The target is MmaB, an acyl carrier protein from Mycobacterium marinum. The binding site spans helical surface and the adjoining loops, mixing hydrophobic side chains with polar and charged ones.

Target sequence: MADPVRQRILLAVCDVLYIDETDLIDGDATDLRDLGLDSVRFVLLMKRLGVDRESELPSRLAENLSIEGWVSELSQSELESPT

The binder is a nanobody (VHH), starting from this sequence: QVQLQESGGGLVQAGGSLRLSCAASGRNFMLYAMGWYRQAPGKEREFVATIGPLGSADYADSVKGRFTISRDNAKNTVYLQMNSLKPEDTAVYYCAALDLSLLRGSLRRESAYDYWGQGTQVTVSS

Structure prediction before any mutation:
């Protein structure tokens, strides 16, 4: 059973940052800023991932800039069918 | 819709310091780059500094090393710490906001910013 949320995030991150999964030196905990994440690419990723701009998700995602953090936040949001 | 309110301006002696604040109301502060511009009497408004939601900052050469832009995303507030002030820093300082999803070109361009505060006067006496 694959984790579709993780796969979606991983593909988006790799595409926007021009990296592949082997660049994640610390796995899913890798600080994406070390891989070229900046403010413009962050906003592009929010758009790519369909993050609701009226929600608290952008702020929460900015608090942990890693695949692991984004999986946690976006999995929780989808399970809560959000409020 | 974002509304911006600057504060912290005033009169200060050359060599002194001031800290400007800009409170932003509205949603989605994390989607905005924030900037400071200034306009001295008889001159065009000029770029001072800009900061993205992840904290990357850029500065005009004339203020680099003396001014620091920062933001507190939990409080929807951007700051400009101004040290080693000079009489030529005298101006009205404006806070500005740009929705980064709409960015075309440089964050230094005044025309990129859609929302503006009313301005706060900074006067540096010699």
């Amino acid at each position: 059973m694959a984790d579709p949320v993780r796969q979606r995030i991983l593909l988006a991150v790799c595409d926007v940052l021009y990296i592949d999964e082997t660049d994640l030196i610390d796995g899913d905990a890798t600080d994406l800023r070390d891989l070229g994440l900046d403010s413009v690419r962050f906003v592009l990723l929010m758009k790519r991932l369909g993050v609701d701009r009226e929600s608290e998700l952008p702020s929460r995602l900015a608090e942990n800039l890693s695949i692991e953090g984004w999986v946690s936040e976006l999995s929780q949001s989808e399970l809560e069918s959000p409020t | 819709q974002v509304q911006l309110q600057e504060s912290g301006g005033g009169l200060v002696q050359a060599g002194g310091s001031l800290r400007l604040s800009c409170a932003a109301s509205g949603r989605n502060f994390m989607l905005y780059a924030m900037g400071w511009y200034r306009q001295a009497p008889g001159k065009e408004r000029e770029f001072v500094a800009t900061i993205g939601p992840l904290g990357s900052a850029d500065y005009a050469d004339s203020v680099k090393g003396r001014f620091t832009i920062s933001r507190d995303n939990a409080k929807n507030t951007v700051y400009l710490q101004m040290n080693s002030l000079k009489p030529e820093d005298t101006a009205v300082y404006y806070c500005a906001a740009l929705d980064l999803s709409l960015l075309r070109g440089s964050l230094r361009r005044e025309s990129a910013y859609d929302y503006w505060g009313q301005g706060t006067q900074v006067t540096v006496s010699s």

Every structure and every change in binding described here comes from a predictive model's assessment of the interface, and none is measured. Residues are numbered sequentially along each chain, without an antibody scheme.

The target's helices contribute S39, V40, F42, V43, M46, K47, E56, P58, S59 and A62 to the site, and its loops add L37, D38, V51, R53, E54, S55 and L65. The starting binder meets it with R27, N28, M30 and L31 in CDR1, P53 and L54 in CDR2, and D99, L100 and S101 in CDR3. Each round tests one swap against the working design, the best variant so far.

## Round 1: L54M

Binder L54 in CDR2 rests against target L37, D38, S39, F42 and L65, with a backbone hydrogen bond to S39. With methionine here, predicted binding is greatly reduced, and leucine stays. The variant has no reliable pose. Both residues are hydrophobic, so the loss may reflect shape, with a longer, unbranched chain fitting this patch poorly.

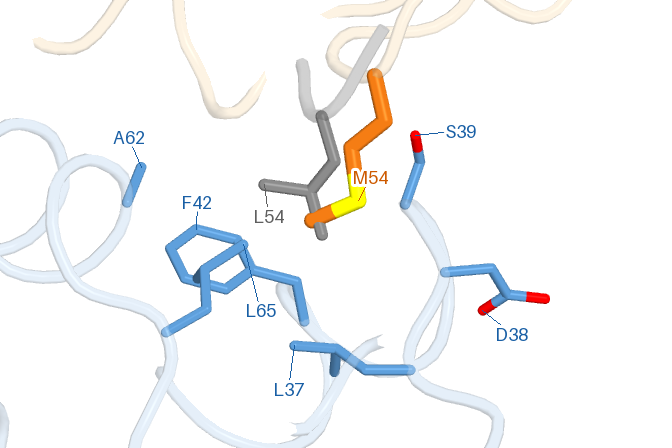
L54M with the old side chain in gray, the new one in orange, and target L37, D38, S39, F42, A62 and L65 in blue. Only one of the repeated predictions is pictured each time, with dashes for its possible hydrogen bonds; the description keeps to bonds found in a majority of the models.

## Round 2: L54Q

Glutamine replaces the same leucine, whose neighbours include target L37, F42 and L65. The variant ranks far worse and is dropped. The model cannot place it with confidence, plausibly because an amide gives up water here and finds few hydrogen-bond partners in return.

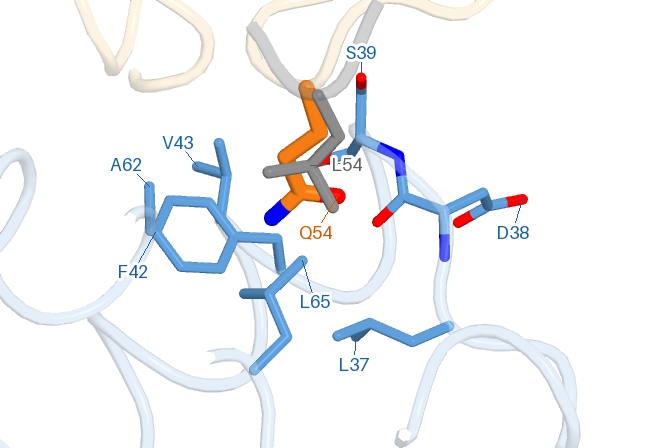
L54Q laid onto the earlier design's pose, with target L37, D38, S39, F42, V43, A62 and L65.

## Round 3: M30L

Binder M30 in CDR1 lies against target P58 and S59. The swap to leucine is predicted to be neutral, so methionine remains. L30 touches the same pair, suggesting that either nonpolar chain can cover it. Nearby, binder L31 gains contact with target F42, while binder N28 loses its packing on target R53 and its hydrogen bond to the E54 backbone.

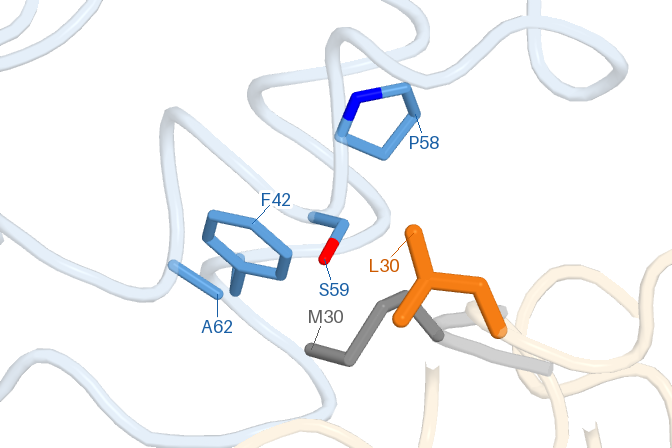
M30L beside target F42, P58, S59 and A62.

## Round 4: M30E

This swap puts glutamate where methionine meets target P58 and S59. The result is expected to be a much weaker binder and is set aside. No dependable pose emerges. A carboxylate is probably costly to bury against proline, and the target's acidic E54 and E56 may add repulsion.

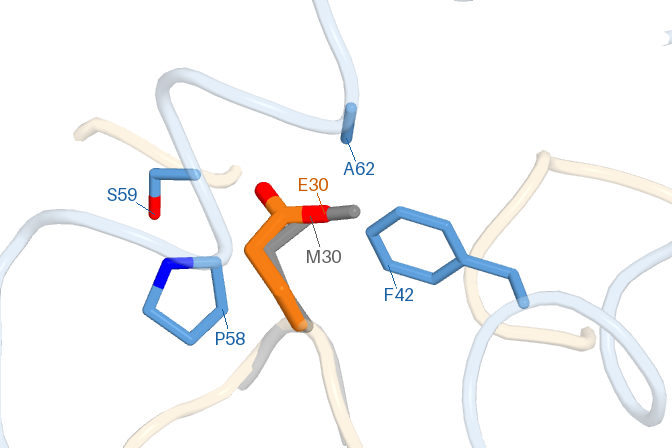
M30E with target F42, P58, S59 and A62.

## Round 5: L31Y

Binder L31 in CDR1, which touches target V43 and R53, becomes tyrosine. Predicted binding is improved, and L31Y enters the working design. Y31 keeps both contacts and also reaches target M46 and P58. The likely gain is coverage, as a broad aromatic ring spans nonpolar surface beyond the reach of leucine.

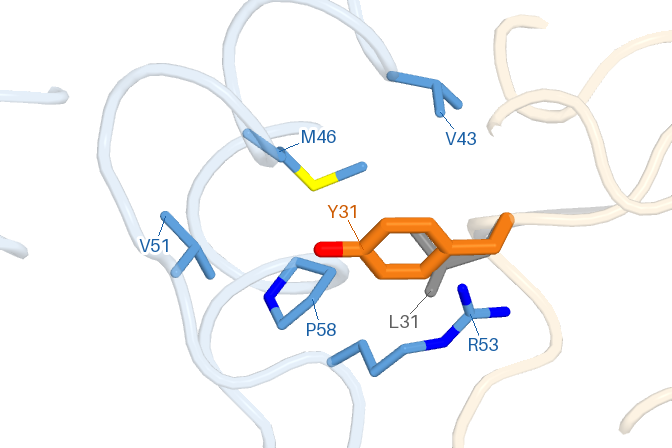
L31Y among target V43, M46, V51, R53 and P58.

## Round 6: M30V

Valine takes the place of binder M30 against target P58 and S59. The variant ranks about the same and is not carried forward. V30 holds both contacts and adds target A62. A short hydrophobic side chain seems sufficient here, and the extra contact brings no evident advantage.

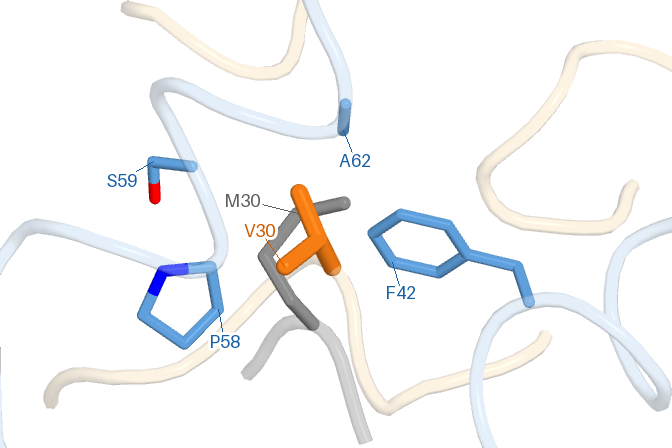
M30V next to target F42, P58, S59 and A62.

## Round 7: N28S

In the working design, binder N28 in CDR1 simply leans on target R53. Shortening it to serine is predicted to be beneficial, and the swap is kept alongside Y31. S28 retains that contact and forms hydrogen bonds to both the backbone and the side chain of R53. The small hydroxyl may reach these partners with better geometry than the bulkier amide.

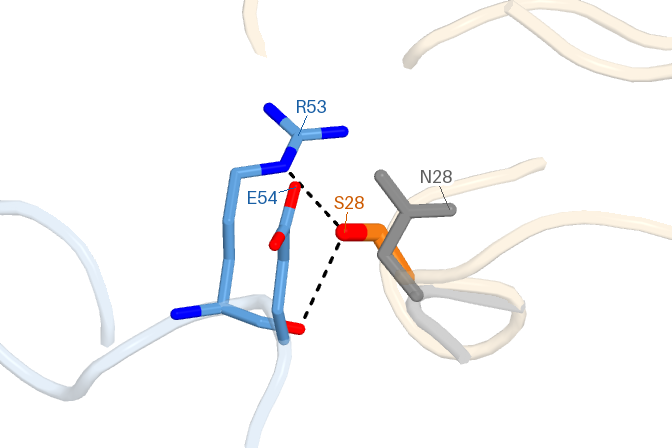
N28S with target R53 and E54.

## Round 8: L54R

Arginine replaces binder L54 amid target L37, D38, S39, F42 and L65. By the score the variant is far inferior, and it is discarded. Its placement is uncertain. Although target D38 could in principle pair with arginine, a long, charged chain probably suits the surrounding hydrophobic residues poorly.

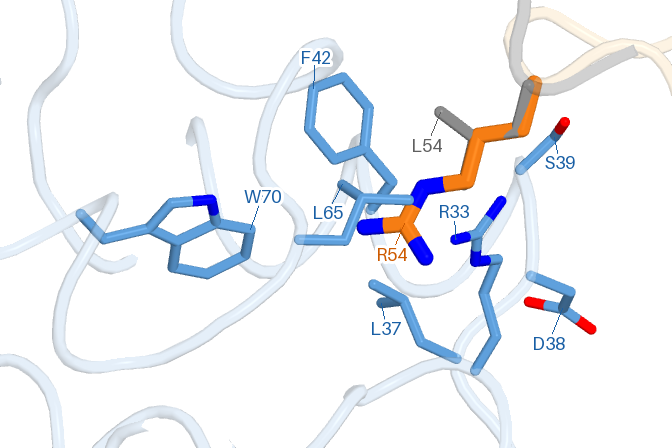
L54R laid onto the earlier design's pose, with target R33, L37, D38, S39, F42, L65 and W70.

## Round 9: L54W

The same leucine, seated against target F42, L65 and the stretch from L37 to S39, becomes tryptophan. Predicted binding is sharply reduced, so L54 stays. The model settles on no trustworthy arrangement. Tryptophan is hydrophobic, but its rigid double ring is probably too large for the space.

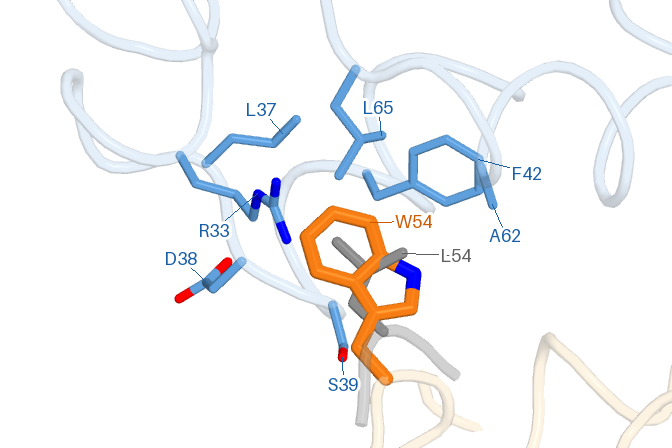
L54W among target R33, L37, D38, S39, F42, A62 and L65.

## Round 10: S101R

Binder S101 in CDR3 touches target K47 and hydrogen-bonds to R53. Arginine here is predicted to be strongly deleterious, and serine is retained. There is no reliable pose to inspect, but a large cation beside two positive target residues would be expected to bring both repulsion and crowding.

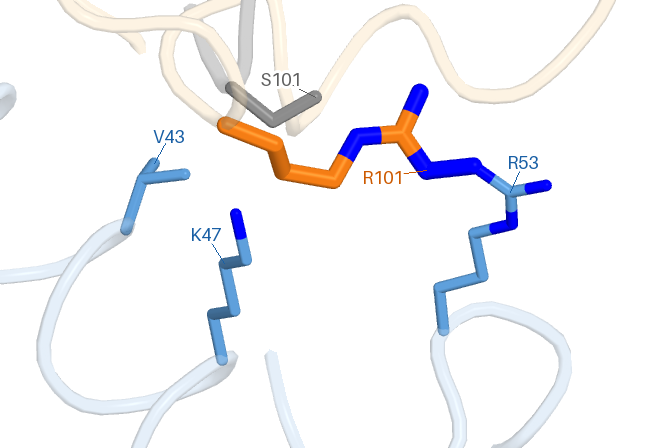
S101R beside target V43, K47 and R53.

## Round 11: L100W

Binder L100 in CDR3 sits on target S39 and V43, one helical turn apart. With tryptophan in its place, the design ranks far worse and is dropped. The complex is no longer modelled with confidence. The larger ring may fail to fit against the helix and hold the rest of CDR3 away.

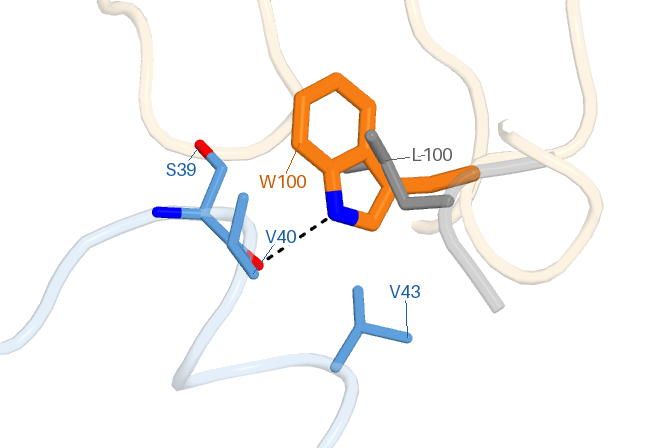
L100W with target S39, V40 and V43.

## Round 12: R27Q

Binder R27 in CDR1 lies against target E54, although their salt bridge in the starting model is absent at this stage. Glutamine leaves predicted binding essentially unchanged, and arginine stays. Q27 also touches E54, which suggests that the positive charge contributes little.

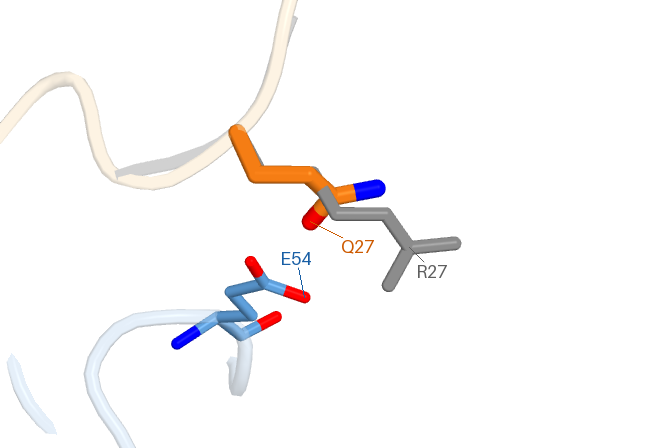
R27Q next to target E54.

## Round 13: L100S

Serine replaces the binder leucine that covers target S39 and V43. This variant is expected to bind much more weakly and is not kept. No convincing pose is found. Serine is probably too small and polar to cover V43; taken with the tryptophan result, this points to a need for a medium-sized hydrophobic side chain.

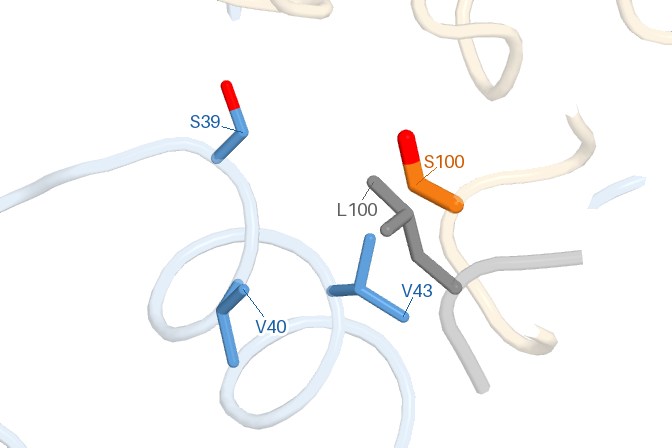
L100S beside target S39, V40 and V43.

## Round 14: Y31W

Binder Y31, in contact with target V43, M46, R53 and P58, becomes tryptophan. The variant is superior by the score and becomes the working design. W31 keeps V43, M46 and R53, and trades P58 for K47. Elsewhere, binder L103 gains contact with target V40, while binder S28 and S101 stop packing against target R53 and K47, respectively. The wider ring probably covers the helix face more fully, including the aliphatic stems of lysine and arginine, though the shifts around it may also contribute.

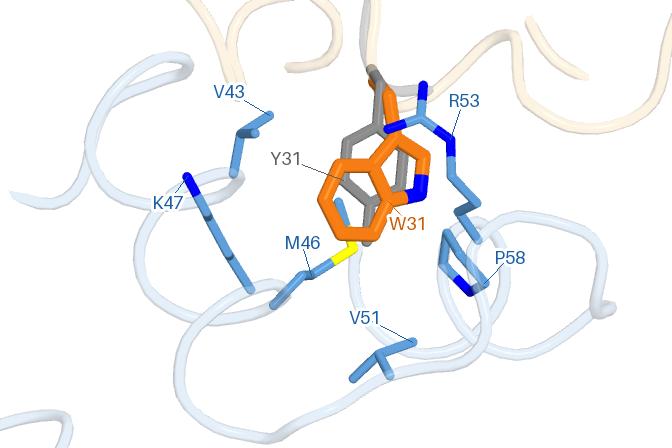
Y31W among target V43, M46, K47, V51, R53 and P58.

## Round 15: R27I

Binder R27 now touches target E54 and hydrogen-bonds to its backbone. Isoleucine is predicted to be neutral and is not adopted. I27 makes no lasting contact with the target, and binder S28 exchanges its hydrogen bonds to target R53 for simple packing. Position 27 appears dispensable, but the contacts do not explain why losing the S28 bonds costs so little.

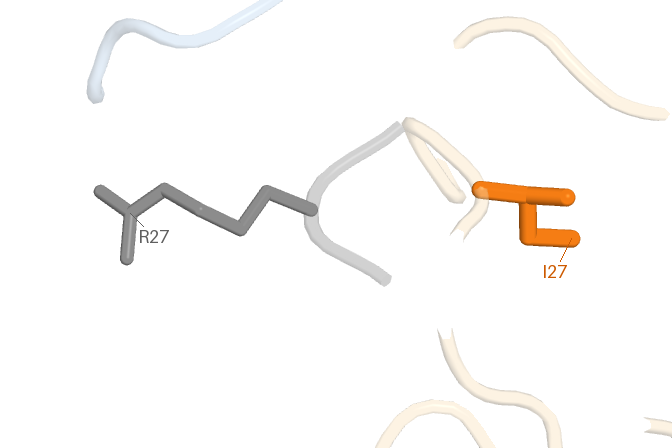
R27I with the old binder laid onto the new pose and no target residue near enough to draw.

## Round 16: R27H

Histidine replaces the same arginine, which contacts target E54 and its backbone. The two designs rank about level, so R27 remains. H27 rests on E54 without the hydrogen bond. Tolerance of glutamine, isoleucine and histidine fits a peripheral position with little influence on the interface.

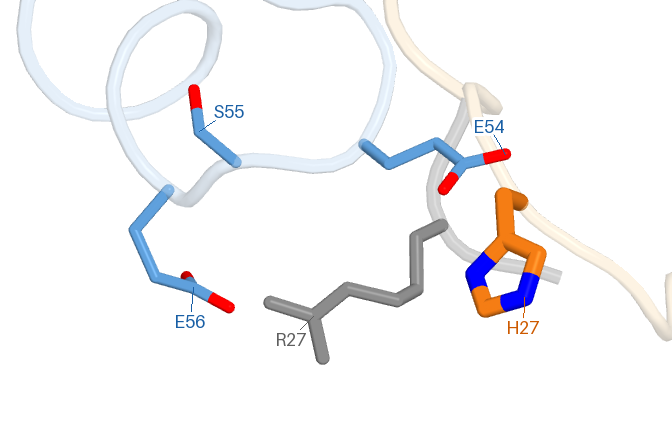
R27H with target E54, S55 and E56.

## Round 17: L103A

Binder L103 in CDR3, which touches target V40, is trimmed to alanine. Predicted binding is about unchanged, and the working design keeps leucine. A103 has no persistent target contact, and binder S28 loses its hydrogen bond to the target R53 backbone. The V40 contact therefore seems minor and is unlikely to account for the gain from Y31W.

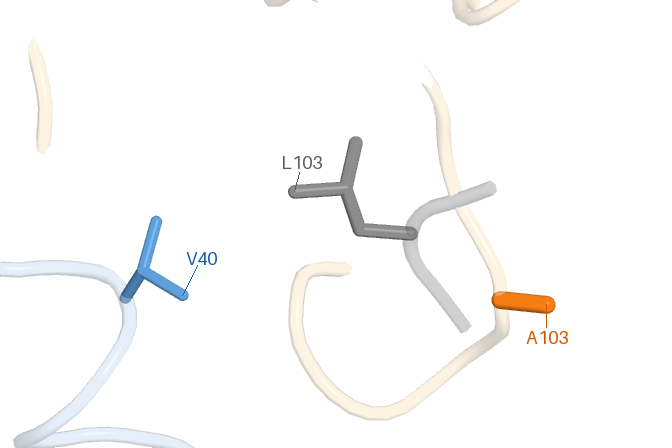
L103A beside target V40.

## Round 18: L54I

Binder L54 now contacts target A62 as well as L37, D38, S39, F42 and L65. The swap to isoleucine is predicted to be neutral, and leucine is retained. I54 preserves the backbone hydrogen bond to S39 and every neighbour except A62, while binder R27 loses its hydrogen bond to the target E54 backbone. Set against methionine, glutamine, arginine and tryptophan, this suggests that the patch selects a compact, branched hydrophobic chain of about leucine's volume.

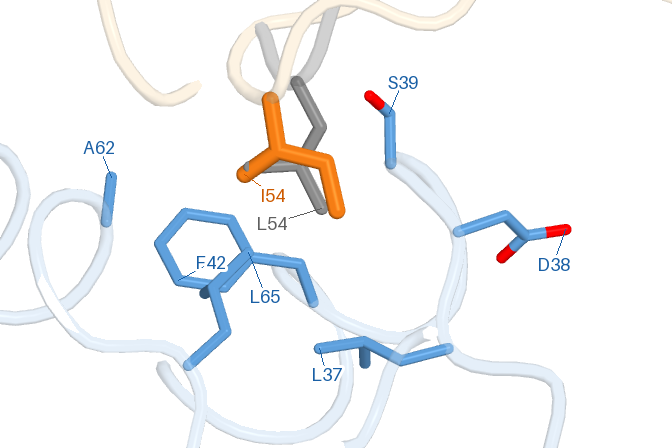
L54I among target L37, D38, S39, F42, A62 and L65.

## Round 19: Y32F

Binder Y32 in CDR1 only grazes target R53, and phenylalanine removes its hydroxyl. The variant ranks about the same, so tyrosine stays. F32 remains at the fringe of R53, and binder S28 loses its hydrogen bond to that residue's backbone. The tyrosine hydroxyl apparently adds little.

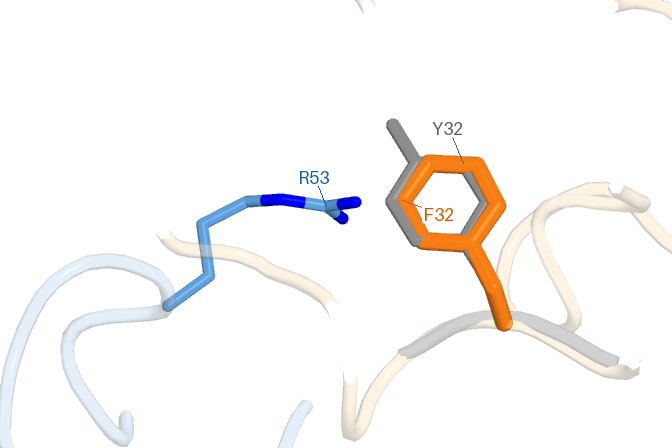
Y32F next to target R53.

## The best-ranked design

The best design overall carries N28S and L31W, the latter by way of tyrosine. It ranks far better than the start, and its interface is predicted with confidence.

Final sequence: QVQLQESGGGLVQAGGSLRLSCAASGRSFMWYAMGWYRQAPGKEREFVATIGPLGSADYADSVKGRFTISRDNAKNTVYLQMNSLKPEDTAVYYCAALDLSLLRGSLRRESAYDYWGQGTQVTVSS

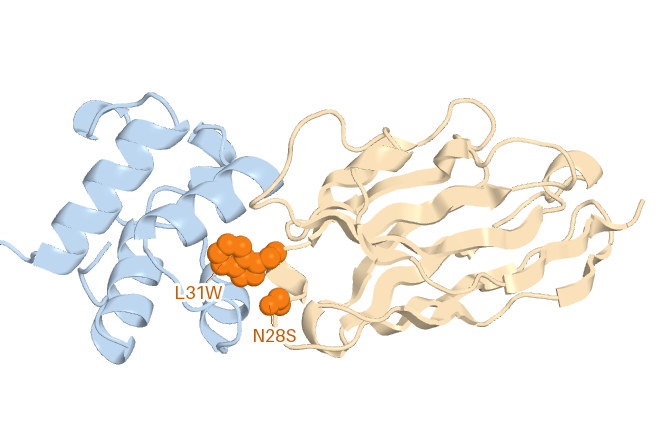
The whole final complex, with the target in pale blue, the binder in pale orange and the side chains that differ from the start as orange spheres.

## What this target wants

The predictions favor a hydrophobic core built on binder positions 31, 54 and 100, each with its own size preference. Position 31 does best with a large aromatic ring over target V43, M46, K47 and R53, with tryptophan ranking above tyrosine and tyrosine above leucine. Position 54 favors leucine or isoleucine against target L37, F42 and L65, together with a backbone hydrogen bond to S39. Position 100 favors leucine on target S39 and V43. Binder position 30 is more permissive, accepting methionine, leucine or valine over target P58 and S59.

The polar side of the modelled interface centres on target R53. Serine is preferred to asparagine at binder position 28, although its hydrogen bonds come and go among similarly ranked variants. Binder D99 forms a salt bridge with R53, but no swap tests its importance. Binder S101 sits nearby, with a backbone hydrogen bond to target K47 in the final model. Binder positions 27, 32 and 103 tolerate the swaps tried without any predicted gain.

The predictions argue against glutamate at binder position 30, arginine at 101, and either a much larger or a small polar residue at 100. At position 54 they disfavor polar, charged and bulky side chains, and even methionine, so shape appears to matter there as well as hydrophobicity.